Minibinder design against RPABC3

A phenylalanine in a loop, with an aspartate beside it, marks one end of the binding site on RPABC3 from Chlamydomonadales, a subunit shared by RNA polymerases I, II and III. The site continues across hydrophobic strand residues to a helical methionine and aspartate. All structures and binding outcomes here are computed, not measured.

Target sequence: MARSQPILFEDVFDVVDKDPDGKKFDSVSRFVCHSDLYEMDLHIDLNTELFPLQRNDKFSLVLAWTLNLDATPGSEKYDAEFPAISGRRTLMDNYDYVMYGKVFKYKDNNMKVEVYISFGGLLMKLAGDPAKLEPIEVDSNVYLLLKKL

Starting binder, 91 residues: MKYLVAKITIGDEPPILIKAKKTKKAMLAVAKFALRYKSPSAEYIKNEEDLKKFLKENGIKSKYDPDDFIVELEFIAKNGDLVQLKLSEKN

Co-folded model of the target and the binder:
Amino acid sequence: MARSQPILFEDVFDVVDKDPDGKKFDSVSRFVCHSDLYEMDLHIDLNTELFPLQRNDKFSLVLAWTLNLDATPGSEKYDAEFPAISGRRTLMDNYDYVMYGKVFKYKDNNMKVEVYISFGGLLMKLAGDPAKLEPIEVDSNVYLLLKKL
Amino acid sequence: MKYLVAKITIGDEPPILIKAKKTKKAMLAVAKFALRYKSPSAEYIKNEEDLKKFLKENGIKSKYDPDDFIVELEFIAKNGDLVQLKLSEKN
Repeated sequence: MARSQPILFEDVFDVVDKDPDGKKFDSVSRFVCHSDLYEMDLHIDLNTELFPLQRNDKFSLVLAWTLNLDATPGSEKYDAEFPAISGRRTLMDNYDYVMYGKVFKYKDNNMKVEVYISFGGLLMKLAGDPAKLEPIEVDSNVYLLLKKL
Repeated sequence: MKYLVAKITIGDEPPILIKAKKTKKAMLAVAKFALRYKSPSAEYIKNEEDLKKFLKENGIKSKYDPDDFIVELEFIAKNGDLVQLKLSEKN
């Protein structure tokens, strides 16, 4: 059965630490984040010139398989002519920062699952309850959508 | 409500999509991000003048019109792949 909605995962995270191991690039920071609601742990590299974020900030995070609001078949491919130019409303409209990437690793670590995603070399690790992370498939492409709260 | 959308294609891989605020600062940040595939020295681009110098020194095919929010770049990455950046406005 095809998916009936675009969202694979949604949570709200608090920034616990910024660049805990020091900084390799001026424009990219690694953030350690935690969600109390679903007790998720997140490590994520972000371009801070495009999405400024500091310790103790709170943000909404969504992983989606399509930007199409109605999740119709065929909507999973990226439009080469930038779907934003068409004037059509998309999931992007509700978020401040969007990236497209690939899920490349899934790790079972006792009663937790770790999902690893790359966005053009910016890395993300999402760890927590297998039931919450089950919809995210290895080798699939996903949109990362962030909104600062 | 207007924002920018950038598409970066590297070789035959799925594109990298980036949403950014409609500002000249964000345009510069997107261009820098793409140019890191050409050279790590792209990290030191701090302003429009640095960007133009980098593009000229590296012979990068480009269309850069910050007043109209247009950025298009085409170059061979450090690893040999063709990289294309196209940035456009969404209402």

Every replacement is in the binder. Each variant is built on and compared with the reference, the best design so far, initially the starting binder.

A29G+F33R alters the first helix, where A29 rests against target E49 and L50, and F33 against target L122. The variant is predicted to bind far worse. G29 only grazes its neighbors, while R33 keeps L122 and hydrogen-bonds to the target's F119 backbone. Lost packing, a more flexible helix or charge beside a leucine could each contribute.

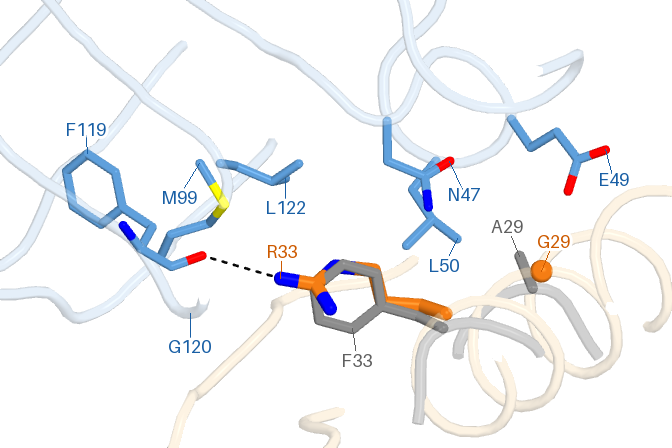
A29G+F33R near target E49, L50, F119 and L122, with old side chains gray, new ones orange and target residues blue. The close-ups each come from a single predicted structure, whose polar contacts are dashed; the text follows the consensus of the predictions, so the two can differ.

E43H replaces a glutamate that touches target F25 and hydrogen-bonds to D26 and S27, close to the negative charge of D26. Predicted binding is essentially unchanged. Histidine lies against F25 and D26 but gives up the bonds to S27, which may offset the relief from charge repulsion.

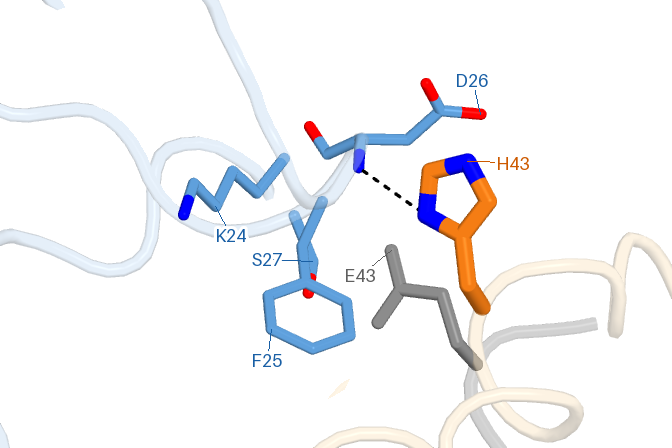
E43H beside target F25, D26 and S27.

V5I enlarges a first-strand valine that sits against target F82 and M92. The modelled interface fares about the same. Isoleucine keeps M92 but loses F82, so the extra carbon appears to add nothing.

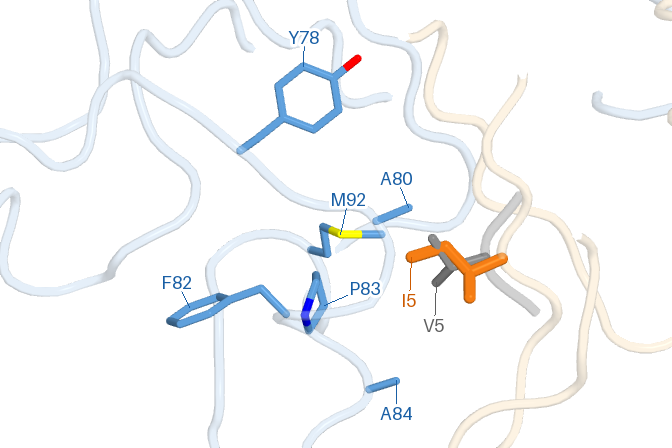
V5I near target F82, A84 and M92.

I18Y changes a second-strand residue that only brushes target L50 and V98. This leaves predicted binding level. Tyrosine reaches target L50, Y97 and M99, so added contact need not bring a gain.

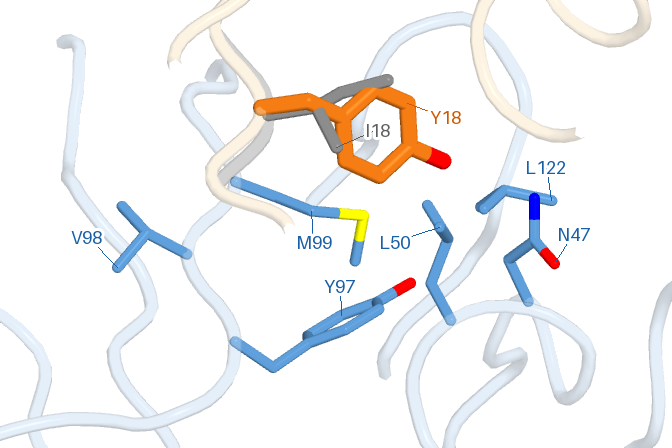
I18Y among target L50, Y97 and M99.

I16L+E43H pairs the histidine at the target's F25 loop with a change to I16, which rests on target G120. The combination is predicted to improve binding and becomes the reference. L16 meets target F119, and H43 again lies against F25 and D26. Binder K32 gains target F25 and a salt bridge to D26, and binder F33 gains target V28. Since E43H alone makes no difference, a better fit of leucine is a plausible cause, though it may need the histidine.

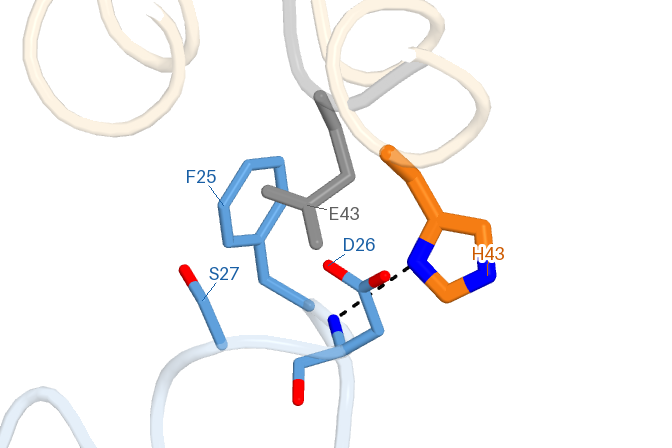
E43H, from I16L+E43H, beside target F25, D26 and S27.

A20E puts an acid in place of a small strand residue that skims target L50. It is predicted to destabilize the complex severely. The model cannot place the binder with confidence, so there are no contacts to interpret. A carboxylate may be unwelcome near the target's hydrophobic L50 and acidic E49.

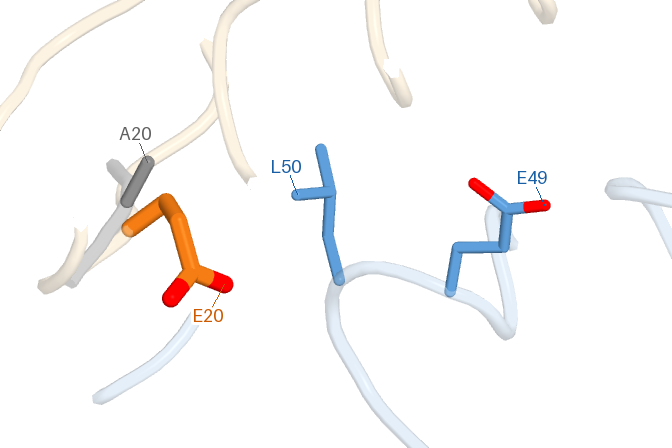
A20E near target E49 and L50.

L16N+K32R replaces the leucine against target F119 and the lysine that touches target F25 and pairs with D26 and E49. The modelled interface deteriorates. N16 has just a glancing contact with target Y100, and R32 retains only the E49 salt bridge. Losing either the hydrophobic contact or the hold on the loop could be responsible.

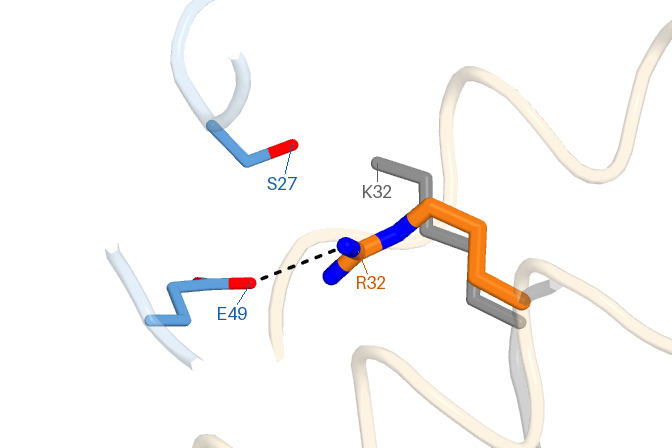
K32R near target S27 and E49, with the old binder overlaid on the new pose.

A6M lengthens a first-strand residue that has no lasting contact with the target. The prediction hardly moves. Methionine makes none either, suggesting that this position lies outside the interface.

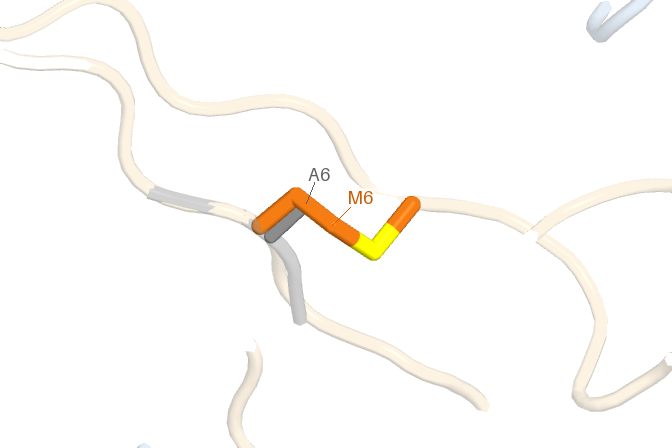
A6M, with no target residue near enough to draw.

A29E+F33Y adds polar groups where A29 meets target E49 and L50, and F33 meets target V28 and L122. The pair is predicted to impair binding. E29 hydrogen-bonds to target S27 and N47, and Y33 to the backbone of F119 and G120. However, Y33 lacks the V28 contact, binder V30 loses target L50, and binder K32 loses target F25 and E49. The new bonds apparently do not repay these losses.

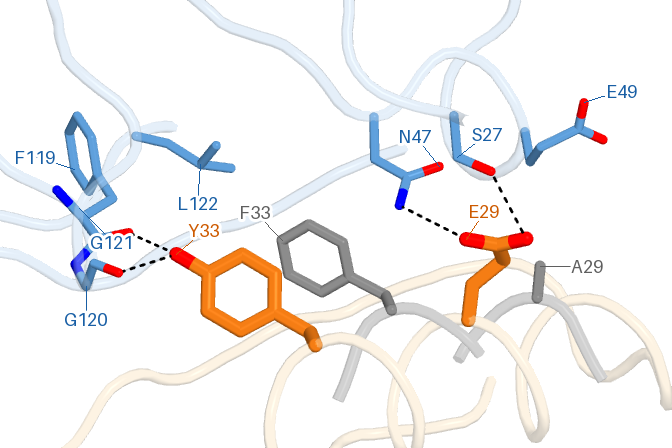
A29E+F33Y among target S27, N47, E49, F119 and G120.

P15A trims a loop proline that lies against target Y78 and Y100. The variant is predicted to bind better and becomes the reference, carrying I16L+E43H with it. Alanine only brushes Y100, so its contacts do not explain the gain. Removing the ring may let the adjoining strand settle more comfortably.

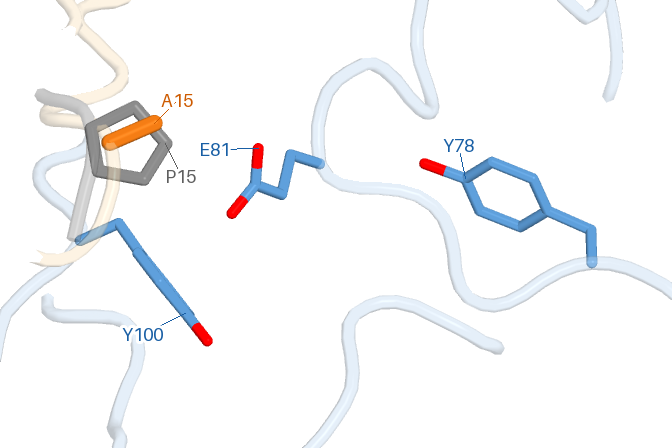
P15A near target Y78, E81 and Y100.

A15M+A20E enlarges two alanines that lightly touch target Y100 and L50, respectively. The modelled interface deteriorates sharply. The binder shifts, neither new side chain makes firm contact, and binder Y3 loses its packing against target M92 and D93. Given its effect alone, A20E is the likelier cause.

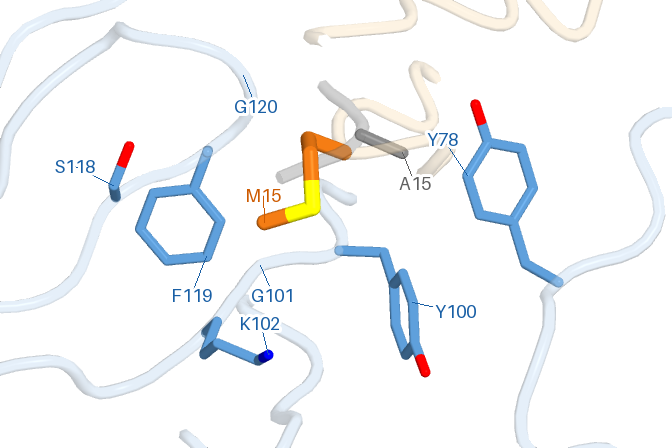
A15M near target Y78, Y100 and G101, with the old binder overlaid on the new pose.

F33E+K90Q replaces the ring against target V28 and L122, along with a last-strand lysine that touches target A84, bonds to the R88 backbone and pairs with D93. Together they are predicted to impair binding heavily. E33 trades its packing for a hydrogen bond to target N47, and Q90 keeps only the R88 bond. The backbone bond between binder K19 and target V98 also goes. Both replacements remove plausible anchors, and their effects cannot be separated.

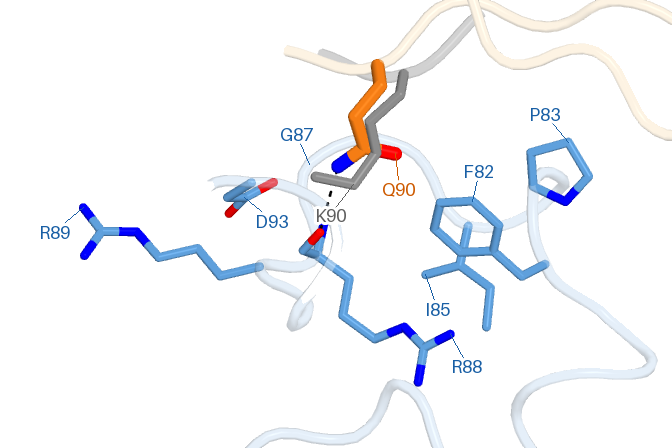
K90Q near target R88, R89 and D93.

Y3L+K90R changes that same lysine and Y3, which rests on target M92 and D93 and hydrogen-bonds to the latter. The variant is predicted to bind much worse. R90 preserves the D93 salt bridge, but L3 has no stable contact, and binder K19 loses target V98. The missing tyrosine is the more obvious suspect, although neither replacement is tested alone.

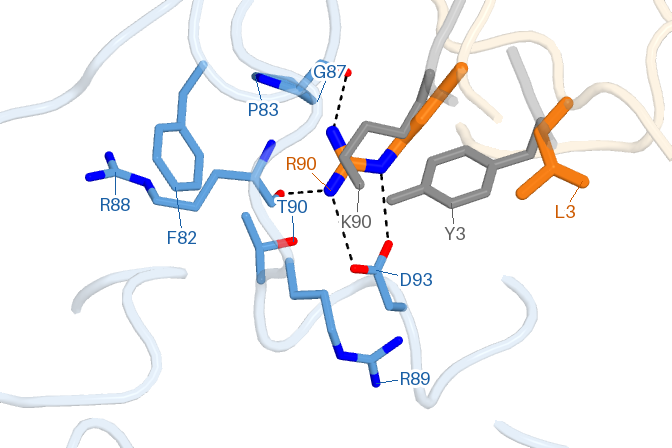
Y3L+K90R near target P83, R88 and D93.

P40F swaps out a second-helix proline on the fringe of target F25. It is predicted to destabilize the complex. The new ring does meet F25, but binder K46 loses its salt bridge to target D26, and distant contacts of binder Y3 and K7 lapse. The bulk may nudge the whole binder out of position.

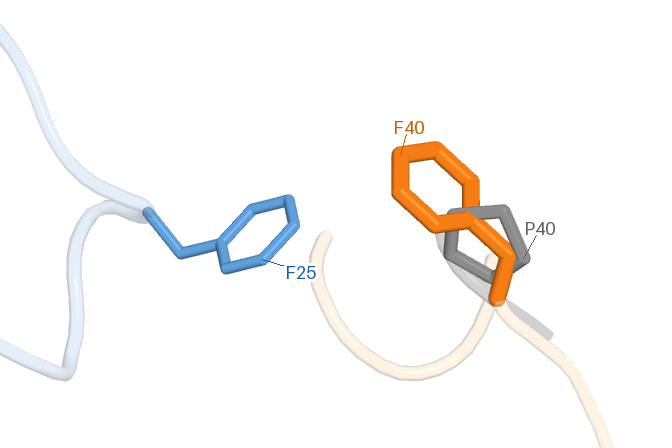
P40F beside target F25.

K7H+K19H replaces two lysines. K7 pairs with target E81, while K19 lies along target M92, Y95 and V98 and hydrogen-bonds to their backbone. The modelled interface deteriorates greatly. H7 finds new bonds to target Y78 and A80, but H19 loses its hydrogen bonds, and binder Y3 leaves target M92 and D93. Histidine probably lacks the reach of K19, though K7H may share responsibility.

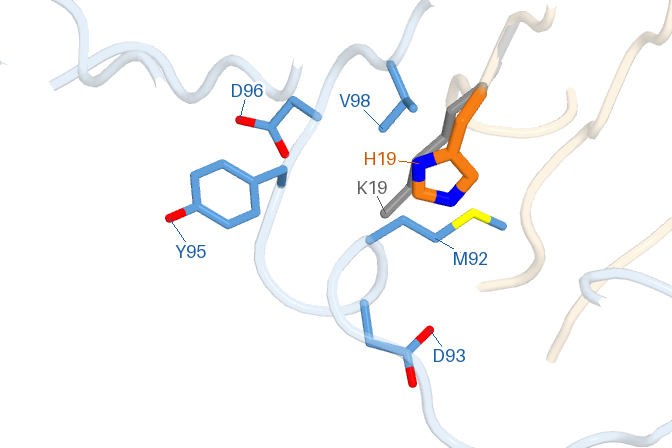
K19H near target M92, Y95 and V98.

V5F+L16V enlarges the valine against target F82, A84 and M92, and shortens the leucine against target M99 and F119. This variant is predicted to bind worse. F5 keeps the same partners, but binder Y3 moves from target M92 and D93 to D96, and V16 makes only faint contact. Crowding at position 5 and a gap at position 16 are both possible.

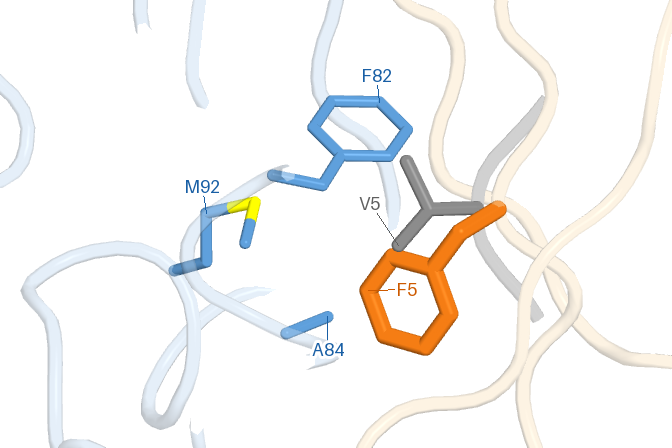
V5F against target F82, A84 and M92.

E89I changes a last-strand glutamate that scarcely reaches target A84. The replacement is predicted to impair binding. Isoleucine is just as peripheral, and binder K7 loses its salt bridge to target E81. The local contacts offer no clear explanation.

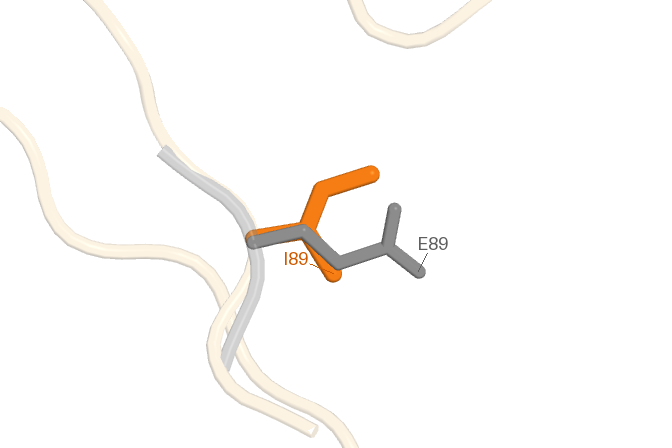
E89I, with no target residue near enough to draw.

I18Q+K46S replaces the isoleucine that brushes target L50 and V98, and a loop lysine paired with target D26. Predicted binding stays about level. Q18 settles against L50, and binder A15 gains a backbone bond to target G120. The salt bridges to target D26 from position 46 and to target E81 are lost, so they seem dispensable or compensated here.

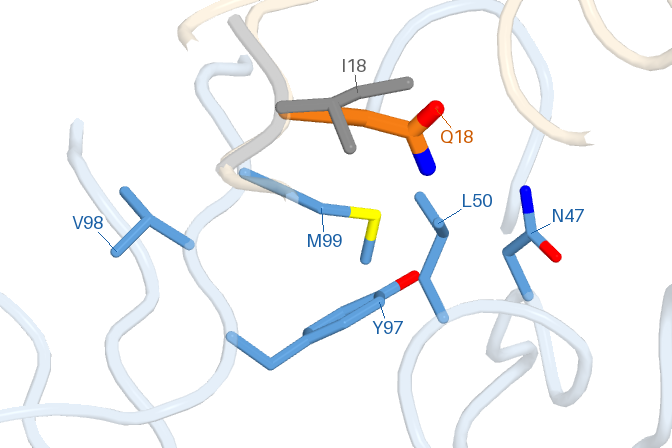
I18Q near target N47, L50 and V98.

The best design overall is P15A+I16L+E43H. It has a confidently modelled interface and is predicted to bind far better than the starting binder.

Final sequence: MKYLVAKITIGDEPALLIKAKKTKKAMLAVAKFALRYKSPSAHYIKNEEDLKKFLKENGIKSKYDPDDFIVELEFIAKNGDLVQLKLSEKN

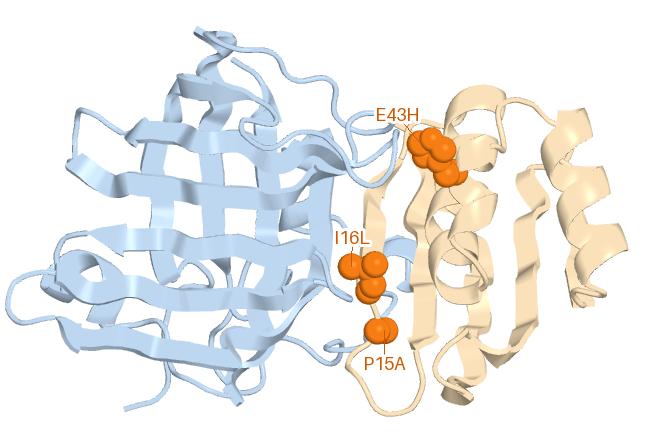
The final complex, with the target pale blue, the binder pale orange and side chains that differ from the start as orange spheres.

For this target, the predictions favor hydrophobic packing in the middle of the site: binder L16 against target M99 and F119, F33 against target V28 and L122, and small A29 and V30 by target L50. At one end, they favor Y3 and a modest aliphatic residue at position 5 around target M92, with K90 paired to target D93 and K19 bonded to the target backbone. At the other, K32 and H43 hold target F25 and D26. Much of this rests on paired replacements, so individual contributions remain uncertain.

Alanine is preferred to proline at binder position 15, and positions 6 and 18 appear tolerant. The predictions argue against glutamate at 20, phenylalanine at 40 and isoleucine at 89 and, more tentatively, against shortening L16 or trading the first helix's hydrophobic contacts for polar ones.